A phenylalanine in a short loop between two helices is the landmark of this site on the RGS domain of mouse Regulator of G-protein signaling 3. The helices around it mix small hydrophobic patches with charged side chains, and the binder facing them is an antibody Fv.

Target sequence: SLEKLLLHKYGLEVFQAFLRTEFSEENLEFWLACEDFKKVKSQSKMAAKAKKIFAEFIAIQACKEVNLDSYTREHTKENLQSITRGCFDLAQKRIFGLMEKDSYPRFLRSDLYLDLINQKKMSPPL

Starting binder: VH: QVQLVQSGAEVKKPGASVKVSCKAFGYTLTDYQMHWVRQAPGQGLEWVGWINPDTGKTNYAQKFQGRVTMTRDTSISTAYMELSRLRSDDTAVYYCARIPSFSNKEGIWGQGTMVTVSS VL: DIQMTQSPSSVSASVGDRVTIACRASESVKFLLNWYQQRPGKAPQLLIYAASMLQSGVPSRFSGSGSGTDFTLTINSLQPEDFATYYCQQLWGRPLTFGGGTKLEIK

Modelled complex:
């Protein structure tokens, strides 16, 4: 599953490389930024990180803008008024869903992934 | 047989624009990303940018931002690169290419289009 | 930008020789590195993708190795058709960048 792939350090690296060759690495980078955000303990650091994540990935015409529907984008923007640990949870879930339905199946069928498995340079993530 | 066939050589004056075409044969244009790479005479290879022919999304190297436009016409399986405000240092062979990736391990290049910019 | 440095810039060798070409990236490109061969007047042709994966139809005397920042293309038992210019190219960073090239000449 995609969840198991992202838990393995090597699996994560290979999937990230795959997304970079498809020019869609921003999806995984956003997902990872949200995971790191939830680990922050200081409220001041959390607020700073939240604003940085929004500016980098969510704002219209952001340099690494991820593909979110308008409802999710507005919901996340409103959450910045009172930042909590869960302020990106909906956006993060949507982006994980995009990767799970689109990029992840293509990754599993890609020639490079299959070649790495065949040459034992990577173990399948079950 | 997969191949990329480019338009013919062009001679331009400084300040003009050039539009190079790249027609895909043997595959569906929208299935793979299209890259443009140039090579000045006697020099190495330089990436210009990339287009996703399915969505029209583009990404350009910063030095070309504002001067290059990449487009496509899927009905005739053709990608285009237009470079404006030409300078003498834009003289180069321009290639279209499918650069290898996880979803496309075949490296297919067009034959190149010589663009000469001289007064 | 990720700078790709090739060495040597040129090499003279004889048919039957073994040649190695180095490519160094200014920061890690993981395994996203390609090698191309370019004959005079021709478009580049892919030899190696993903650092070590041989492209279909490329003779087994070509091999690639390395990861991260340091990569090597090796040509065993040179043939007359191998005298060309070789380029490495990374796909990790934006923009995509190429090495400066290595010209392989007949001695």
């Amino acid at each position: 599953s995609l969840e198991k792939l992202l838990l393995h350090k090597y699996g994560l690296e290979v999937f990230q490389a795959f997304l970079r060759t498809e020019f869609s690495e921003e999806n995984l980078e956003f997902w990872l930024a949200c995971e790191d955000f939830k680990k922050v303990k200081s409220q001041s650091k959390m607020a700073a990180k939240a604003k940085k994540i929004f500016a980098e990935f969510i704002a219209i015409q952001a340099c690494k803008e991820v593909n979110l529907d308008s409802y999710t984008r507005e919901h996340t923007k409103e959450n910045l008024q009172s930042i909590t640990r869960g302020c990106f949870d909906l956006a993060q879930k949507r982006i994980f869903g995009l990767m799970e339905k689109d990029s992840y199946p293509r990754f599993l069928r890609s020639d490079l992934y299959l070649d790495l498995i065949n040459q034992k340079k990577m173990s399948p993530p079950l | 047989q997969v191949q990329l066939v480019q338009s013919g050589a062009e001679v331009k004056k400084p300040g003009a624009s050039v539009k190079v075409s790249c027609k895909a044969f043997g595959y569906t244009l929208t299935d793979y990303q299209m890259h443009w790479v140039r090579q000045a005479p006697g020099q190495g290879l330089e990436w210009v940018g990339w287009i996703n022919p399915d969505t029209g999304k583009t990404n350009y190297a910063q030095k070309f931002q504002g001067r290059v436009t990449m487009t496509r016409d899927t009905s005739i399986s053709t990608a285009y690169m237009e470079l404006s405000r030409l300078r003498s240092d834009d003289t180069a062979v321009y290639y279209c290419a499918r650069i290898p990736s996880f979803s496309n391990k075949e490296g297919i290049w067009g034959q190149g289009t010589m663009v000469t910019v001289s007064s | 930008d990720i700078q790709m440095t090739q060495s040597p810039s040129s090499v003279s060798a004889s048919v039957g020789d073994r040649v190695t070409i180095a490519c160094r990236a200014s920061e890690s490109v993981k395994f996203l590195l390609n090698w191309y061969q370019q004959r005079p007047g021709k478009a580049p042709q892919l030899l190696i993708y993903a650092a070590s994966m041989l492209q279909s139809g490329v003779p087994s005397r070509f091999s690639g190795s390395g990861s991260g920042t340091d990569f090597t293309l090796t040509i065993n038992s040179l043939q007359p058709e191998d005298f060309a210019t070789y380029y490495c190219q990374q796909l990790w960073g934006r923009p995509l960048t190429f090495g400066g090239g290595t010209k392989l000449e007949i001695k």

All structures here are predicted by computer, and all outcomes are computed from their interfaces rather than measured. Binder residues are marked HC (heavy chain) or LC (light chain), and unmarked residues belong to the target. Numbering runs sequentially along each chain.

At the start, HC His35 and HC Trp50 rest against the landmark, Phe23. LC Phe31, LC Leu32 and LC Trp92 cover the helix around Ala17, while HC Lys57, HC Lys105 and LC Arg94 form salt bridges. Each mutant is built on the best design so far, called the template.

The first mutant is HC E106L + LC M53F. HC Glu106 has no lasting contact with the target, and LC Met53, in CDR-L2, lies against Asp115. The predicted direction for binding is upward, and this mutant becomes the template. HC Leu106 stays out of contact, but LC Phe53 spans Leu112, Asp115 and Gln119. The ring probably covers that helix better than methionine does, although neither swap is tested alone.

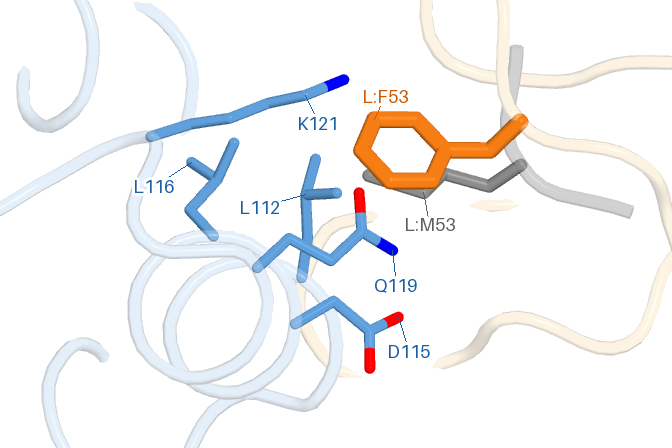
LC M53F near target Leu112, Asp115 and Gln119, with the old side chain gray, the new one orange and target residues blue. Each close-up shows one of several predicted models, with close polar atoms joined by dashes; some don't hold up in repeat predictions, and the text doesn't count them.

HC F102Y adds a hydroxyl to a CDR-H3 ring that nestles among Val14, Ala17, Phe18, Thr21, Phe107, Ser110 and Leu112. The swap leaves predicted binding about unchanged, so the template stays. The tyrosine retains Phe18, Thr21 and Leu112, along with the main-chain hydrogen bonds to Asp111 and Leu112. Those bonds need no particular side chain, which may explain the tolerance.

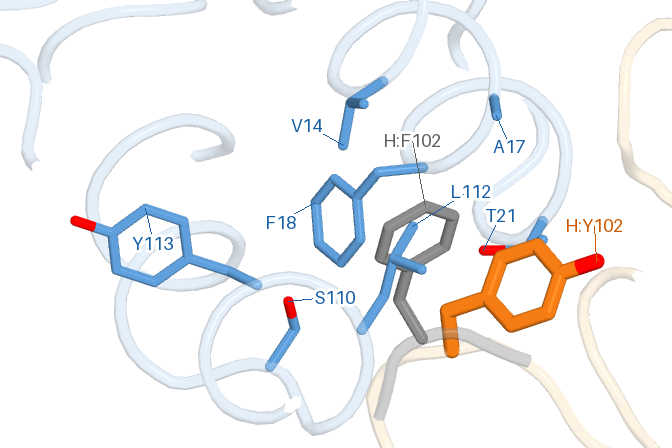
HC F102Y among target Ala17, Phe18, Thr21 and Leu112.

Next door, HC S101E replaces a small serine that sits against Thr21. With this swap applied, binding is expected to weaken, and it is not kept. The glutamate only grazes Thr21. In this template, a long charged side chain seems to give up a close fit without finding a partner.

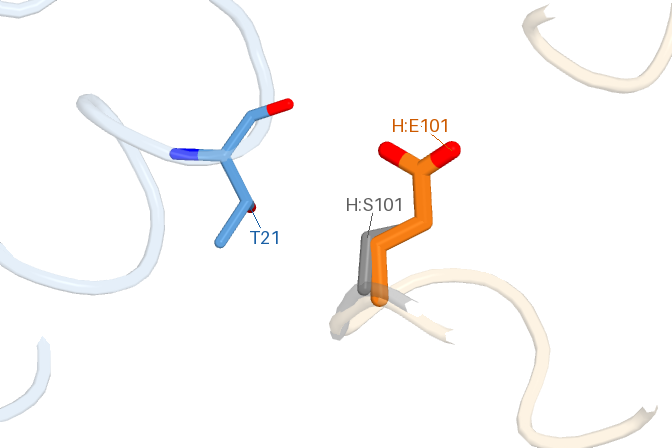
HC S101E beside target Thr21.

HC D31P+F102Y pairs the same ring swap, beside Phe18 and Leu112, with a change to a CDR-H1 aspartate that has no stable contact. Compared with the template, the mutant shows about the same computed affinity and is set aside. HC Pro31 stays off the target. HC Tyr102 adds backbone hydrogen bonds with Thr21 and Ser110, while LC Ala50 and LC Phe53 lose Leu112, so gains and losses may cancel.

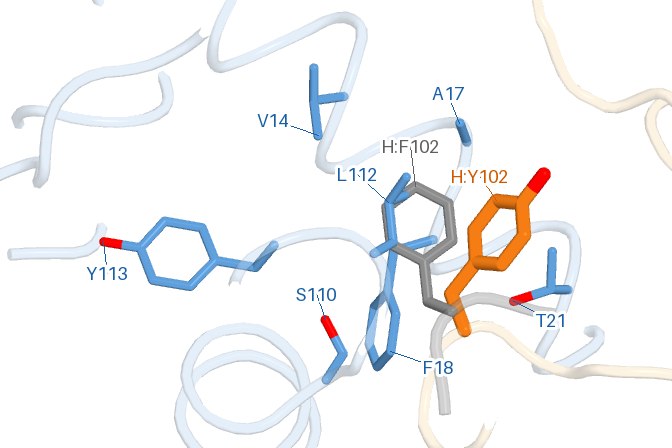
HC F102Y with target Phe18, Thr21, Ser110 and Leu112.

HC P53L+T55I+S101E+F102Y combines two CDR-H2 positions that lack steady contacts with the serine on Thr21 and the ring beside Phe18. Together these swaps push predicted binding sharply upward, and all four enter the template. HC Leu53 and HC Ile55 remain out of contact, HC Glu101 brushes Phe18 and Thr21, and HC Tyr102 leans on Thr21 and Leu112. HC Lys57 regains a salt bridge to Glu26 that the first mutant had lost.

These contacts hardly explain so large a gain. Since neither CDR-H3 swap helps alone, the CDR-H2 swaps or the combination may be repositioning the loops.

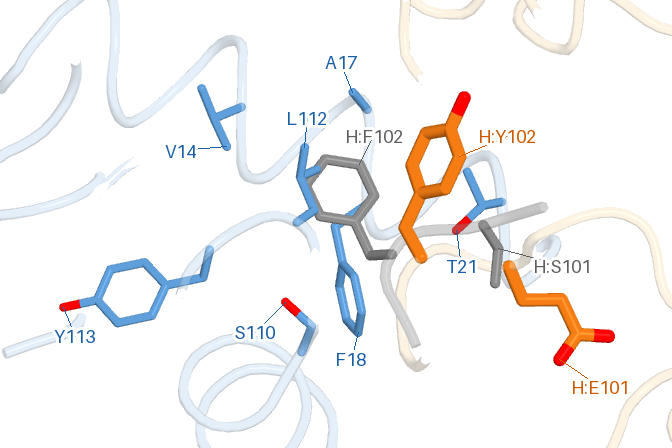
HC S101E+F102Y near target Phe18, Thr21 and Leu112.

HC H35I + LC F31V+S52Q+W92Q alters four loops. HC His35 touches Phe23, LC Phe31 covers Val14, Ala17 and Leu112, and LC Ser52 skims Lys121. LC Trp92 lies along Gln16 and Arg20, with a backbone hydrogen bond to the latter. The modelled direction is steeply downward, and the template stands. No reliable bound pose emerges, so there are no new contacts to read. Removing three rings plausibly strips away too much packing, but no single swap can be blamed.

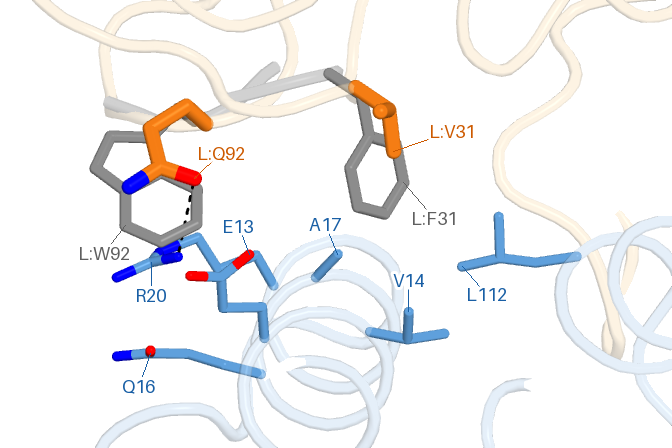
LC F31V+W92Q with target Val14, Gln16, Ala17 and Arg20.

In HC K105R + LC F53K, the outgoing lysine just reaches Asp111, and the outgoing phenylalanine covers Asp115, Leu116 and Gln119. The pair weakens predicted binding and is dropped. HC Arg105 finds no lasting partner. LC Lys53 forms a salt bridge with Asp115 but gives up Leu116 and Gln119, and LC Tyr49 loses its hydrogen bond to Asp115. Surface salt bridges compete with water, so this one may not repay the lost packing.

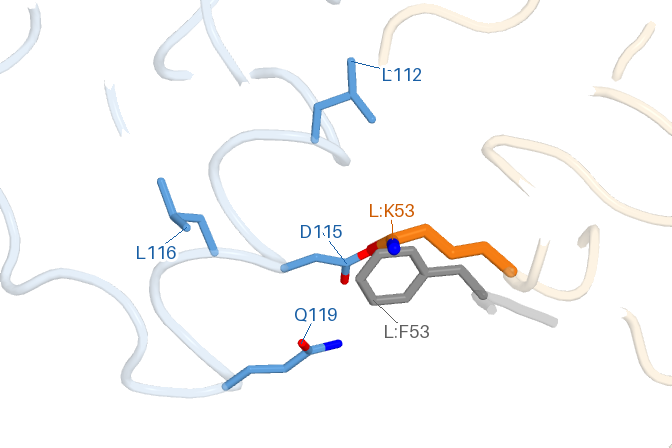
LC F53K facing target Asp115, Leu116 and Gln119.

HC M34N changes a CDR-H1 methionine that makes no steady contact. With this swap, the modelled grip on the target strengthens, and the mutant becomes the template. HC Asn34 does not engage the target either, but CDR-H3 gains contacts: HC Tyr102 packs against Arg109 and hydrogen-bonds to it, and HC Asn104 meets Thr21. This position usually points into the antibody's core, so the effect is probably an indirect shift of the loops.

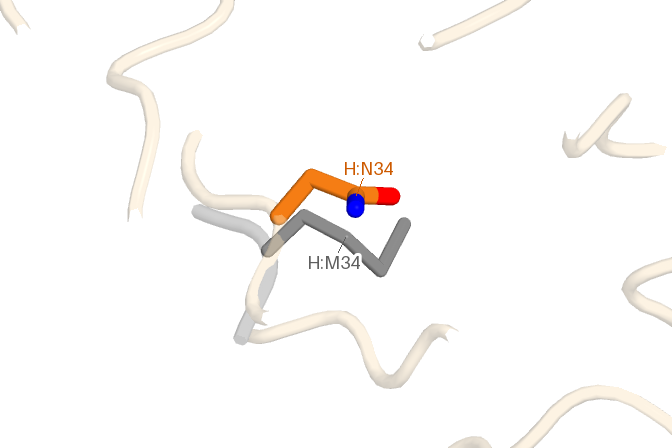
HC M34N, with no target residue near enough to be drawn.

HC Q33T + LC Y49I replaces two hydrogen-bonding residues. HC Gln33 bonds to the backbone of Thr21, and LC Tyr49, in the framework, bonds to Asp115. Against the template, this mutant shows a large loss of predicted affinity and is discarded. It cannot be placed on the target with confidence. Threonine may be too short to reach, and isoleucine has no hydroxyl to offer, though their shares of the loss are unknown.

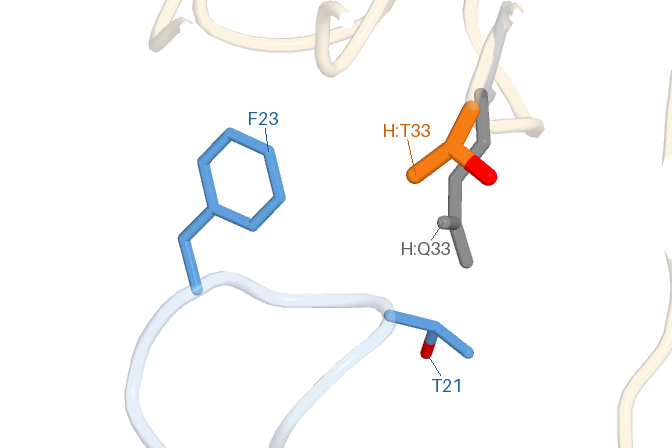
HC Q33T near target Thr21 and Phe23, with the old binder laid onto the new pose.

HC L29F+I55T+E101T+Y102F changes two residues without steady contacts and two in CDR-H3. HC Glu101 now grazes Arg106, and HC Tyr102 lies against Arg106 and Arg109. The set drives computed binding far downward and is not kept. HC Phe29 and HC Thr55 stay off the target, HC Thr101 meets Thr21, and HC Phe102 touches Phe18, Glu22 and Arg106 but not Arg109. HC Gln33 and HC Asn104 both lose hydrogen bonds to the target's backbone, suggesting that the new packing comes at the cost of the surrounding fit.

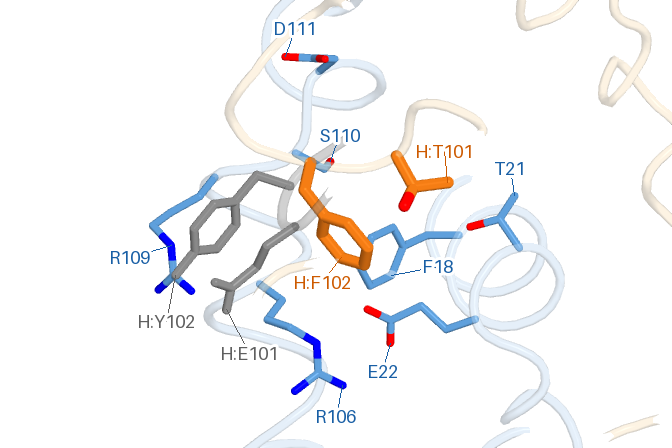
HC E101T+Y102F with target Phe18, Thr21, Glu22, Arg106 and Arg109.

HC Y102Q takes away the ring that lies against Arg106 and Arg109. It leaves modelled binding essentially where it was, and the template keeps its tyrosine. The glutamine holds only the main-chain bond to Asp111, while HC Glu101 picks up Arg106 and a salt bridge to Arg109. The ring appears dispensable here, perhaps because its neighbour can take over the arginines.

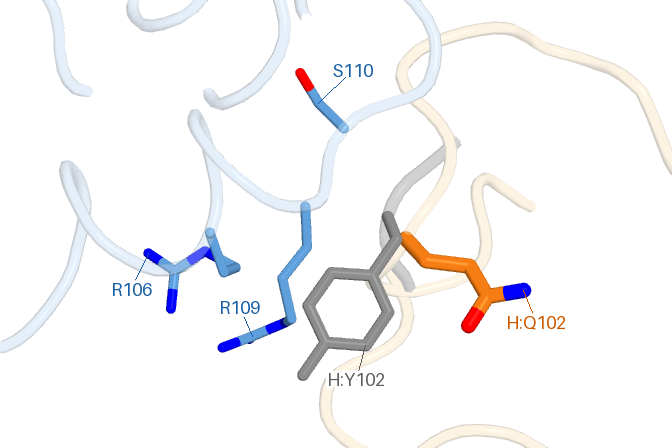
HC Y102Q beside target Arg106, Arg109 and Ser110.

HC Y32R puts a positive charge in place of a CDR-H1 tyrosine with no stable contact. Binding is predicted to persist about unchanged, and the swap is left out. HC Arg32 packs against Arg106, and HC Asn104 gains a hydrogen bond to Thr21. Repulsion between the two arginines may offset these additions.

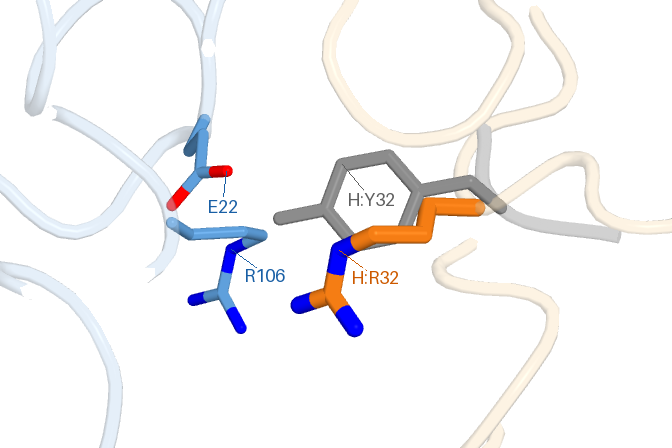
HC Y32R near target Glu22 and Arg106.

LC Y49F+R94H changes the tyrosine that bonds to Asp115 and an arginine in CDR-L3. That arginine rests on Phe23, hydrogen-bonds to its backbone and forms salt bridges with Glu25 and Glu26. Predicted binding heads steeply downward, so the template is retained. The mutant has no trustworthy pose. A shorter, mostly neutral histidine is unlikely to satisfy both glutamates, but the missing hydroxyl may matter too, as both mutants lacking LC Tyr49 fare badly.

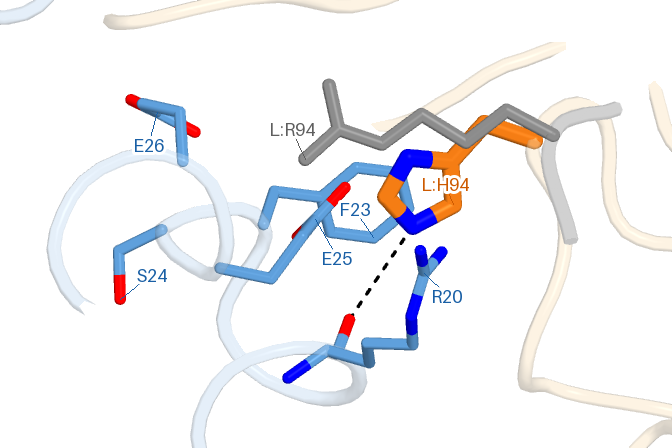
LC R94H facing target Phe23, Glu25 and Glu26.

HC N34M+E101T+Y102F+S103Y restores the non-contacting methionine and rewrites three CDR-H3 residues. Of these, HC Tyr102 engages Arg106 and Arg109, while HC Glu101 and HC Ser103 only skim Arg106 and Asp111, respectively. Overall, the swaps push predicted binding downward and are not adopted. HC Thr101 engages Thr21, HC Phe102 meets Phe18, Glu22, Arg106 and Ser110, and HC Tyr103 takes up Arg109. Meanwhile HC Gln33 and HC Asn104 lose Thr21, and HC His35 loses Phe23. Those losses, or the reversal of the helpful HC M34N, may outweigh the new contacts.

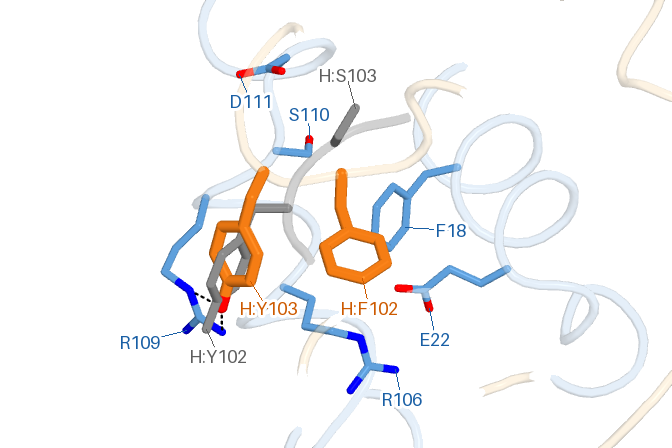
HC Y102F+S103Y with target Phe18, Glu22, Arg106 and Arg109.

The best design is therefore the template carrying HC M34N+P53L+T55I+S101E+F102Y+E106L + LC M53F. It is predicted to bind far better than the starting binder, and its interface is modelled with confidence.

Final binder: VH: QVQLVQSGAEVKKPGASVKVSCKAFGYTLTDYQNHWVRQAPGQGLEWVGWINLDIGKTNYAQKFQGRVTMTRDTSISTAYMELSRLRSDDTAVYYCARIPEYSNKLGIWGQGTMVTVSS VL: DIQMTQSPSSVSASVGDRVTIACRASESVKFLLNWYQQRPGKAPQLLIYAASFLQSGVPSRFSGSGSGTDFTLTINSLQPEDFATYYCQQLWGRPLTFGGGTKLEIK

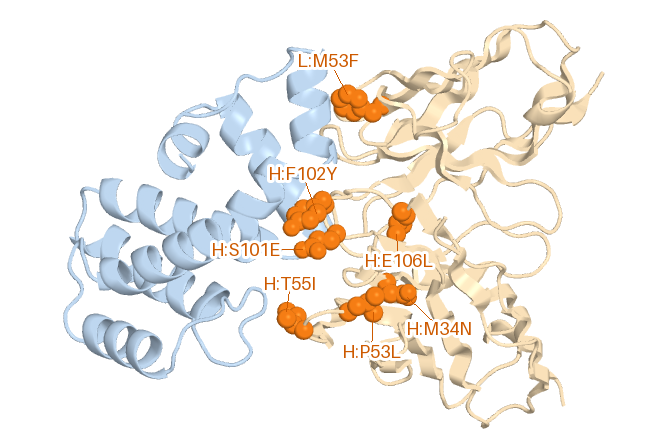
The whole final complex, with the target pale blue, the binder pale orange and side chains that differ from the start as orange spheres.

The predictions favor a binder that surrounds Phe23 with a largely aromatic pocket, here HC His35, HC Trp47, HC Trp50, HC Asn59 and LC Leu96. They favor long positive side chains at HC Lys57 and LC Arg94, facing the acidic pair Glu25 and Glu26. Broad rings suit the helices, with LC Phe31 and LC Trp92 around Ala17 and LC Phe53 over Leu116 and Gln119. Hydrogen-bond donors at HC Gln33, HC Asn104 and LC Tyr49 complete the fit, although the support for all these positions comes from modelled contacts and combined swaps.

At HC position 102, the main-chain bond to Asp111 is the constant, and the side chain can vary. HC Glu101 is unfavorable when introduced alone but belongs to a strongly favored combination, and HC Asn34 helps without a contact of its own. The predictions argue against removing several interface rings at once, trading broad packing for a surface salt bridge, or adding CDR-H3 contacts at the expense of the existing hold on Thr21 and Phe23.